# Fitting an Antibody to a Small Acidic Helical Protein

The target here was a YozE family protein from Streptomyces, possibly one domain of a longer chain. It is small, largely helical and rich in acidic residues.

Target sequence: MSEWLAAFAGESSAIGDLARDAAADPGWPQGPHELGVFREHVEDQGAVEAALEGLEQAWEQYEVWS

The binder was an antibody Fv, a heavy chain variable domain (HC) paired with a light chain variable domain (LC). Binder residues carry the prefix HC or LC and are numbered sequentially along each chain; all other numbered residues belong to the target.

Starting design: VH: DVKLVESGGGLVKLGGSLKLSCAASGFTVSSYIMSWVRQTPEKRLELVAVIMPESNLTYYPDTVKGRFTISRDNAQNTLYLQMSSLKSEDTALYYCARRTRKNGILEEYWGQGTTLTVSS VL: DVVMTQTPLSLPVSLGDQASISCRSSQSLVDDDGKTNVHWYLQKPGQSPKLLIYKVSNRASGVPDRFSGSGSGTDFTLKISRVEAEDLGVYFCSQVHGLDMTFGGGTKLEIK

Co-folded model of the target and the binder:
Amino acid sequence: MSEWLAAFAGESSAIGDLARDAAADPGWPQGPHELGVFREHVEDQGAVEAALEGLEQAWEQYEVWS
Amino acid sequence: DVKLVESGGGLVKLGGSLKLSCAASGFTVSSYIMSWVRQTPEKRLELVAVIMPESNLTYYPDTVKGRFTISRDNAQNTLYLQMSSLKSEDTALYYCARRTRKNGILEEYWGQGTTLTVSS
Amino acid sequence: DVVMTQTPLSLPVSLGDQASISCRSSQSLVDDDGKTNVHWYLQKPGQSPKLLIYKVSNRASGVPDRFSGSGSGTDFTLKISRVEAEDLGVYFCSQVHGLDMTFGGGTKLEIK
């Protein structure tokens, strides 16, 4: 999931913003790799609705492609 | 009914260029993960390109990176593969495919393919 | 890059037989989340490939339960409990790592 998300770091989008935030976040979850773990972390950082939507979109694309 | 129709294949000289099209019906191309997969004369399958929905994120294996570009036209509901600097190894049947999840189950739909032959 | 090696290249069977097709990866395919992204496709004569099994053992829509997948780490198996004429064709395994997808070389299931 984290490697997947890093691929979006060049995108001008909510997923791209999340990718850049995750890359700069020393506390980014290293496991378990479940949507709930990542969602909880992002919520604990005070994320807005767009960031949560970006995470869910990235997770869905990861689950479908992988 | 989901339908994918590839077109634009043909005979091209080494170093040439060609653009393939994949006309989609029954769904909106921009909303799904779309890919190009080719089948060589030896019947091996190879991913050529993938494009993610709602973004410009694309991926290419090293064998085609820098030479091939996947794109879509939402108004025409069509996926494209622009190919340049063609090599003999690019001779193949090119499929477009849609990958999605419906009711928790993975689905993948492929077209019938269009043939590219690269000749010296 | 991950290399997927299928055996056998050709598998002659009689109708009603059990068939078993092996796929081996060049490296462990267990993801960080403990998932394994190995898939199986069937290409019937004159048709495009169709997804058969995804993520090791899940049957795609409309796939009969005589098809099953198993495996872990580097070793994966597709089994057909009772081969029918409609099962004939070429089987491919595949894996996804990151955004890249690679395929095995194929196994032709054919009548003796």

Every structure and outcome below was computed, and no experiment has tested any of them.

In its predicted pose, the starting design gripped the end of the target's chain. W65 was the centerpiece, touched by HC I33, S35, L47, V50, M52 and R99 and by LC V96 and M101. Around it lay a ring of charge: HC R101 formed salt bridges with E60 and E63, and LC K35 formed one with E63. To one side, CDR-H2 reached A7, F8 and E11. To the other, the aspartates of CDR-L1 met H33 and Y62. Each variant below was built on the best design so far, the incumbent.

## 1. HC V50M and R101N, LC N37L and K55T

This variant made four replacements, and on the target they were a probable impairment, and a large one. The incumbent stayed. HC V50 in CDR-H2 had packed against W65, HC R101 in CDR-H3 had bridged E60 and E63, and LC N37 in CDR-L1 had rested on S66. LC K55 in CDR-L2 had made only slight contact with E63 and S66. The model could not place the new side chains with confidence. Trading arginine for neutral asparagine beside two glutamates may have contributed, but the four changes cannot be separated.

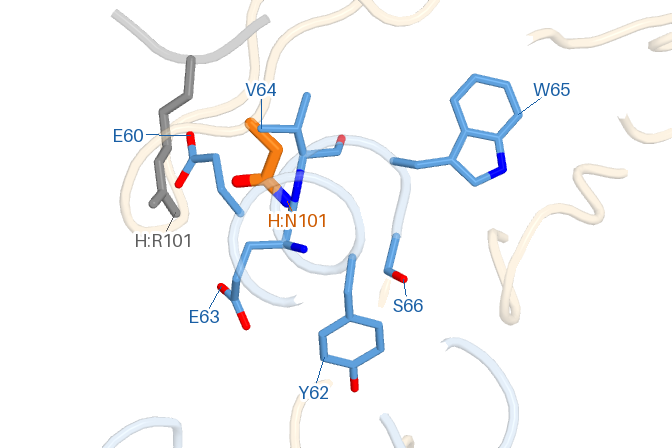
HC R101N, laid onto the earlier design's pose, near target residues E60, E63 and W65, with the old side chain in gray, the new one in orange and the target in blue. Here and below, any dashes link polar atoms that lie close in one sampled model; the text goes by what most predictions agree on, which may be fewer bonds.

## 2. LC D33N

Here a single replacement in CDR-L1 swapped an acid for its neutral amide. Compared with the incumbent, the predicted binding advantage went to the variant, which became the new incumbent. D33 had packed on H33 and hydrogen-bonded to Y62. N33 instead packed on M1 and Y62, and its side chain hydrogen-bonded to the backbone of M1. Elsewhere, HC M52 gained contact with F8. A likely reason is that asparagine stays polar while removing a negative charge from a surface facing an acidic target.

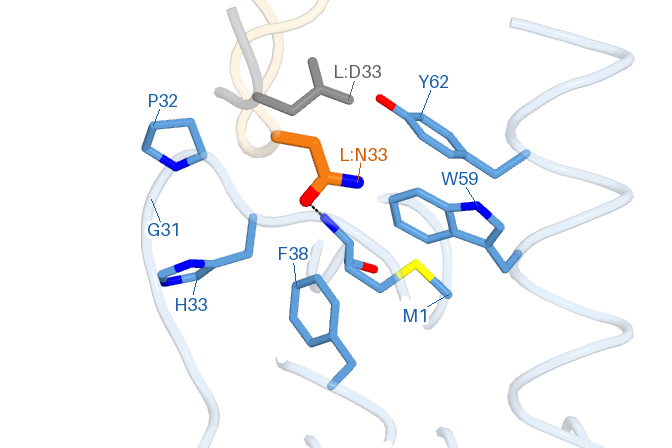
LC D33N beside target residues M1, H33 and Y62.

## 3. HC V50S and L106I, LC D32E and L99Q

This variant, with two replacements on each chain, was expected to bind the target much less tightly than the incumbent, which was kept. HC V50 had packed on W65 and HC L106, in CDR-H3, on V64. LC D32 had used its side chain to hydrogen-bond to the backbone of M1, S2 and E3, despite sitting close to E3's like charge. LC L99, in CDR-L3, had packed on W4 and A7 while its backbone bonded to W65. None of the replacements had a trustworthy predicted position. Polar side chains at two greasy contacts, HC 50 and LC 99, are plausible culprits, though nothing here isolates them.

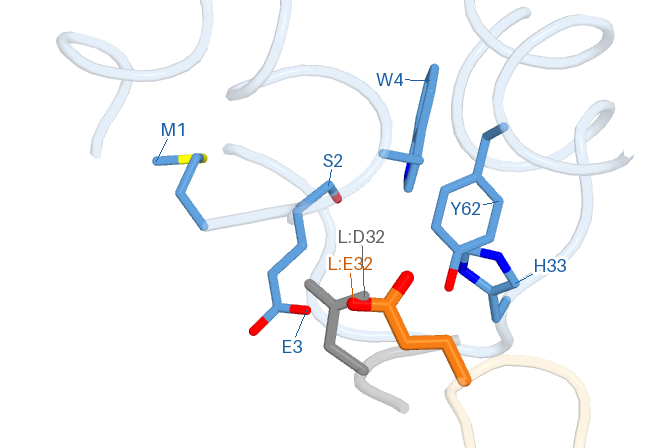
LC D32E near target residues M1, S2 and E3.

## 4. HC V50M, L57V and R101Y, LC N33L

Four replacements again, and the predicted advantage went to the incumbent, by a clear but not extreme margin. HC M50 still packed on W65. HC V57, in CDR-H2, kept F8 and E11 but lost A7. HC Y101 packed on E63 and V64, without the salt bridges R101 had made to E60 and E63. LC L33 touched W4, F38, W59 and Y62, but gave up the hydrogen bond to M1's backbone. HC M52 also lost W4 and W65. More greasy contact at LC 33 did not rescue the variant; the lost charge pairing at HC 101 may have weighed against it.

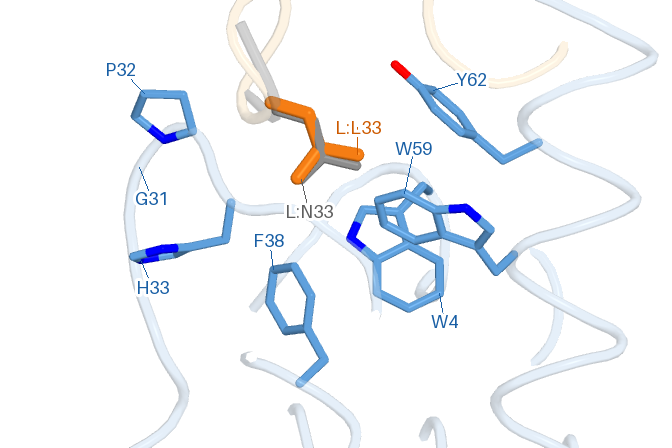
LC N33L among target residues W4, F38, W59 and Y62.

## 5. HC S55L and N56S, LC K35R and G98V

This set changed two neighbors in CDR-H2, one residue in CDR-L1 and one in CDR-L3. It was a probable improvement on the target, and the variant became the incumbent. HC S55 had merely grazed F8 and E11, whereas L55 packed on F8 and I15. HC N56 had sat near E11 without a firm contact; S56 hydrogen-bonded to it through both backbone and side chain. LC R35 kept K35's salt bridges with E34 and E63. LC V98 packed on E3 and W4, where glycine had offered little. The added greasy contact may have helped, but credit has to be shared across all four.

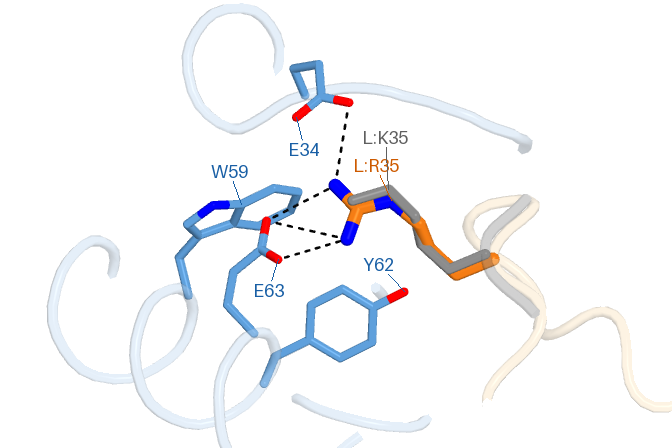
LC K35R beside target residues E34, Y62 and E63.

## 6. HC P53N, R99H and R101V, LC R35K

This variant altered three heavy chain positions and returned LC 35 to lysine. It was predicted to bind far less tightly than the incumbent, which remained in place. HC P53 had packed on Q61. HC R99, in CDR-H3, had packed on V64 and W65, with its side chain bonded to W65's backbone. HC R101 had bridged E60, and LC R35 had bridged E34 and E63. No reliable pose emerged for the replacements. Valine cannot form a salt bridge, so the lost charge at HC 101 is one possible cause among four changes.

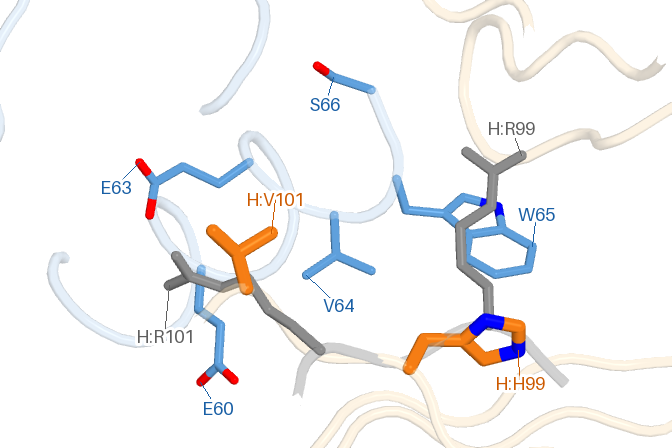
HC R99H and R101V near target residues E60, E63, V64 and W65.

## 7. HC S35D and L106I

Two heavy chain replacements were made here, one in CDR-H1 and one in CDR-H3. On the target they were a probable impairment, again large, so the incumbent stood. S35 had packed on W65 and L106 on V64, and the model lost confidence in both positions. Aspartate would put a negative charge against a large aromatic ring on an acidic target, which may be the greater problem. Still, the gentler L106I swap came with it, so the blame is not settled.

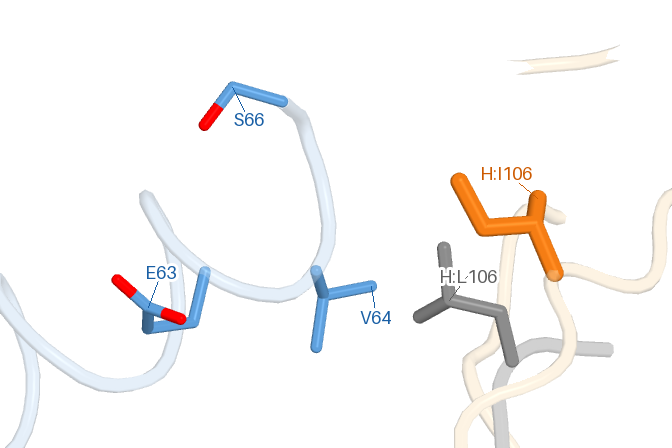
HC L106I beside target residue V64.

## 8. HC L55Y, LC D31G, D32I and N33D

This variant changed one CDR-H2 residue and three consecutive CDR-L1 residues. Against the incumbent, the predicted advantage lay heavily with the incumbent. HC Y55 kept I15 and gained S13 and Q57, including a hydrogen bond to Q57, but lost F8. LC G31 dropped D31's contact and hydrogen bond with Y62. LC I32 lost the backbone hydrogen bonds to M1, S2 and E3 and packed on H33, as did LC D33. The HC S56 bonds to E11 vanished too. Losing so many polar contacts in CDR-L1 is a reasonable explanation, though no single change can be blamed.

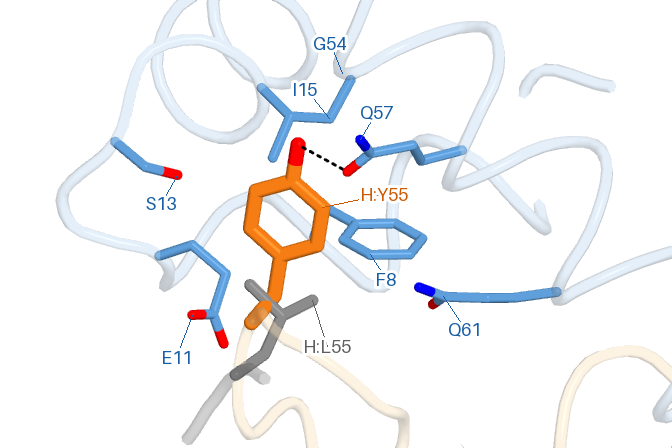
HC L55Y near target residues F8, I15 and Q57.

## 9. HC I33E, LC D31Y

One replacement fell in CDR-H1 and one in CDR-L1. The variant should bind the target much less tightly than the incumbent, according to the prediction, and it was set aside. HC I33 had packed on Q61, V64 and W65. LC D31 had packed on Y62 and hydrogen-bonded to it. Neither new side chain could be positioned with confidence. A charged glutamate is poorly suited to a greasy contact with V64 and W65, so it is a natural suspect, but LC D31Y was not tested apart from it.

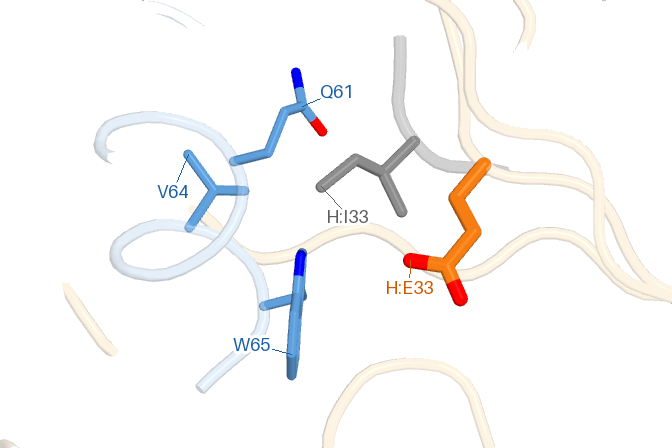
HC I33E facing target residues Q61, V64 and W65.

## 10. HC S35H, LC D31N, D32E and L99M

These four replacements touched CDR-H1, CDR-L1 and CDR-L3. They were a probable impairment on the target, and a severe one, leaving the incumbent unchanged. HC S35 had packed on W65, LC D31 had bonded to Y62, LC D32 had held the backbone of M1, S2 and E3, and LC L99 had packed on W4 and A7. The prediction gave no dependable placement for any substitute. Several changes were chemically mild, yet histidine is much bulkier than serine, and crowding near W65 is one possibility. The contacts cannot confirm it.

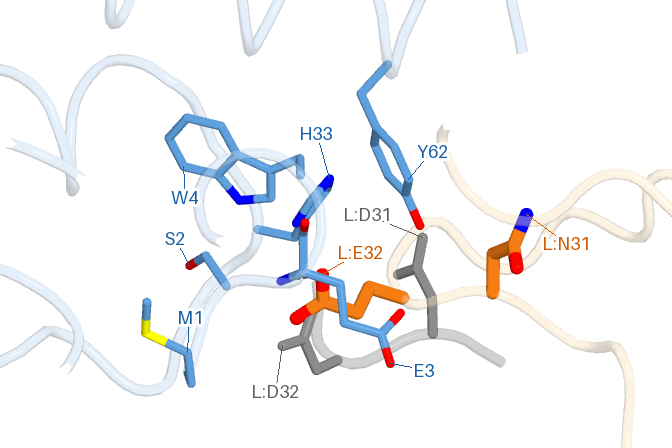
LC D31N and D32E near target residues M1, S2, E3 and Y62.

## 11. HC R101W

This was a single replacement in CDR-H3, so its effect could be read directly. The predicted advantage went to the incumbent by a wide margin. R101 had formed a salt bridge with E60 and packed on E63. W101 packed on E63 and V64, but had no charge to offer E60. The E11 hydrogen bonds from HC S56 and the backbone of HC L57 also disappeared, well away from the edit. The likeliest reason is the loss of positive charge beside the glutamates, which extra aromatic contact did not repay.

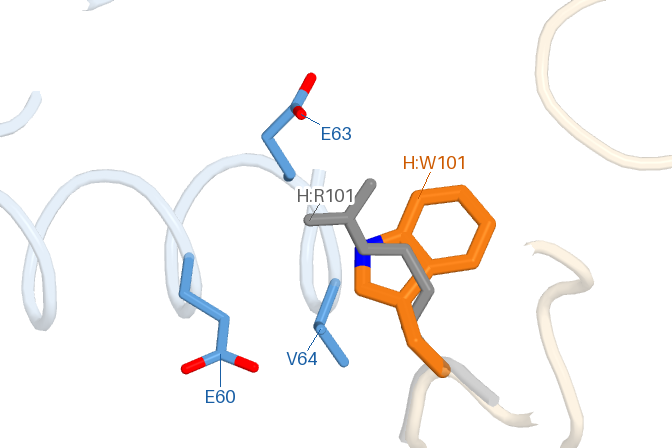
HC R101W beside target residues E60, E63 and V64.

## 12. HC T100V and R101Y

Two adjacent CDR-H3 residues were replaced. The variant was expected to bind far less tightly than the incumbent, which held its place. Position 100 made little difference to the contacts: threonine and valine both only brushed V64. Y101 packed on V64 but lost the salt bridge with E60 and the contact with E63. HC E54 and L55 picked up Q57, yet the CDR-H2 bonds to E11 were gone. As with tryptophan, an uncharged ring probably could not stand in for arginine here, although T100V was changed at the same time.

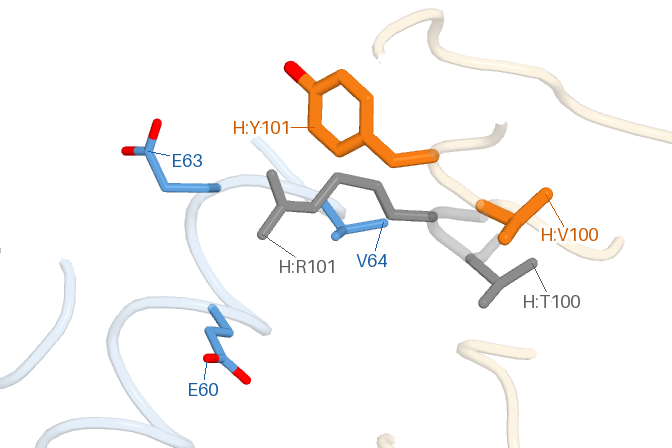
HC T100V and R101Y near target residues E60, E63 and V64.

## 13. LC D32I

This variant isolated one CDR-L1 position. On the target it was a probable impairment, and a large one, so the incumbent carried on. D32's side chain had hydrogen-bonded to the backbone of M1, S2 and E3, even with E3's negative charge nearby. I32 packed on H33 instead and could make none of those bonds. The heavy chain's hydrogen bonds to E11 were lost as well. Isoleucine's lack of polarity is the probable reason: the hydrogen bonds seem to have been worth more than the cost of like charges.

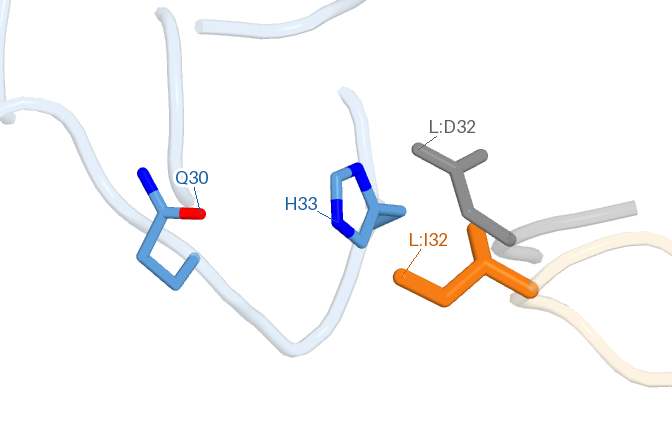
LC D32I near target residues Q30 and H33, with the old binder laid onto the new pose.

## 14. HC L55Y, S56G and R99S, LC G34R

Three heavy chain replacements joined one in CDR-L1. Compared with the incumbent, this variant was predicted to be a much weaker binder and was not carried forward. HC L55 had packed on F8 and I15, HC S56 had bonded to E11 through backbone and side chain, and HC R99 had packed on V64 and W65. LC G34 had only skimmed P32. The new arrangement was not predicted with confidence. Glycine and serine are small, so the lost reach at HC 56 and 99 may have hurt, but the effects are tangled together.

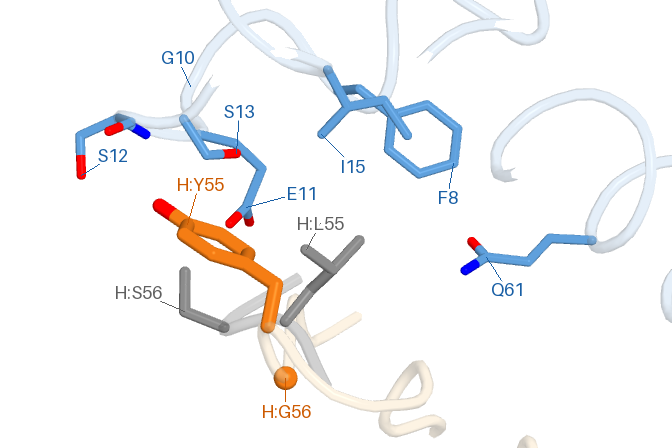
HC L55Y and S56G, laid onto the earlier design's pose, near target residues F8, E11 and I15.

## 15. HC R99V and R101K, LC N33R and L99T

This variant changed two CDR-H3 arginines, one CDR-L1 residue and one CDR-L3 residue. The predicted advantage was strongly with the incumbent. HC R99 had held V64 and W65, HC R101 had bridged E60, LC N33 had bonded through its side chain to H33's backbone and packed on F38, and LC L99 had packed on W4 and A7. All four substitutes lacked a convincing pose. Lysine preserved the charge at HC 101, so charge loss there cannot be the explanation; the smaller side chains at HC 99 and LC 99 may matter more.

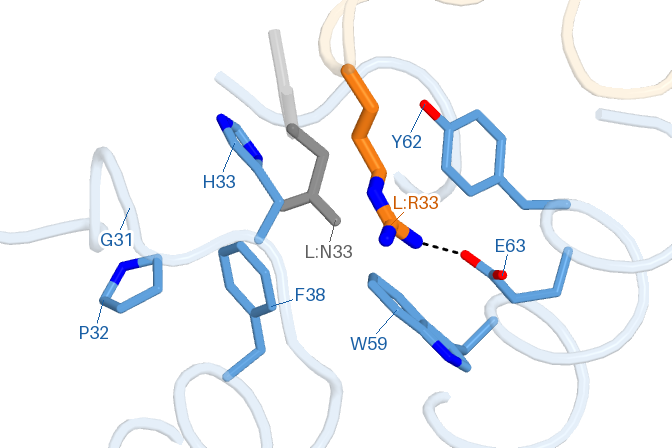
LC N33R near target residues H33, F38, W59 and Y62.

## 16. HC S56L and L106H, LC N33R and R35Y

Here two replacements on each chain were combined, and together they were a probable impairment on the target, by a large margin. The incumbent stayed put. HC L56 lost both hydrogen bonds to E11 and found no lasting contact. HC H106 still packed on V64. LC R33 packed on W59 but lost H33 and F38, while LC Y35 lost the salt bridges with E34 and E63. The likely common thread is lost polar and charged pairing with the target's acids, though the shares cannot be divided.

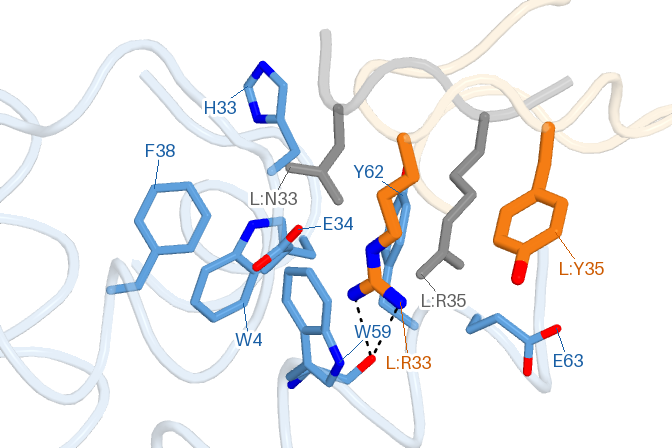
LC N33R and R35Y near target residues E34, W59 and E63.

## 17. HC P53A and L57T

Both replacements sat in CDR-H2. The variant should bind the target more tightly than the incumbent, by prediction, and it took over that role. P53 had packed on Q61; A53 made a backbone hydrogen bond to it instead. L57 had packed on A7 and F8, with a backbone bond to E11. T57 gave up A7 but kept F8 and the backbone bond, and its side chain added another to E11. HC L55 also gained E11 and Q57, while LC D32 lost its bonds to M1 and S2. Threonine's polarity probably suited E11, but P53A may share the credit.

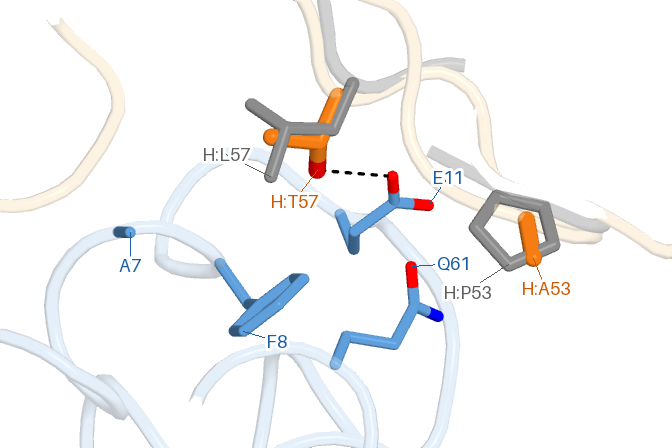
HC P53A and L57T near target residues F8, E11 and Q61.

## The best design, and what this target wants

The variant with HC P53A and L57T was the best overall, and was predicted to be far better than the starting design.

Final design: VH: DVKLVESGGGLVKLGGSLKLSCAASGFTVSSYIMSWVRQTPEKRLELVAVIMAELSTTYYPDTVKGRFTISRDNAQNTLYLQMSSLKSEDTALYYCARRTRKNGILEEYWGQGTTLTVSS VL: DVVMTQTPLSLPVSLGDQASISCRSSQSLVDDNGRTNVHWYLQKPGQSPKLLIYKVSNRASGVPDRFSGSGSGTDFTLKISRVEAEDLGVYFCSQVHVLDMTFGGGTKLEIK

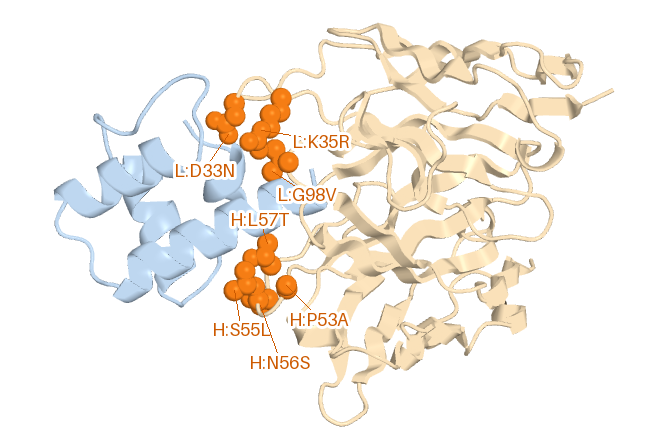
The whole final complex, with the target in pale blue, the binder in pale orange and the side chains that differ from the start as orange spheres.

The predictions favor a binder that surrounds W65 and answers the acids around it. HC I33, S35, L47, V50 and R99, with LC V96 and M101, form the setting for W65. Changes tried at HC 33, 35, 50 and 99 appeared only in losing combinations, so leaving them alone is prudent rather than proven. The same caution covers HC L106 against V64 and LC L99 near A7.

Position HC 101 calls for a long, positively charged side chain facing E60 and E63. Tryptophan failed there by itself, and the other uncharged replacements failed in company; lysine remains unresolved. LC 35 also pairs a positive charge with E34 and E63, but arginine's edge over lysine was never isolated.

In CDR-L1, small polar groups look best. Asparagine beat aspartate at LC 33 in a clean comparison, while D32 should stay, since isoleucine alone was costly. LC D31 is worth keeping for its bond to Y62.

CDR-H2 appears to want leucine at 55, against F8 and I15, and small hydroxyl side chains at 56 and 57, beside E11. Those gains came in combinations, so they are good leads rather than settled rules.

What to avoid is extra negative charge facing this acidic surface, and greasy or aromatic side chains where a salt bridge or hydrogen bond already does the work.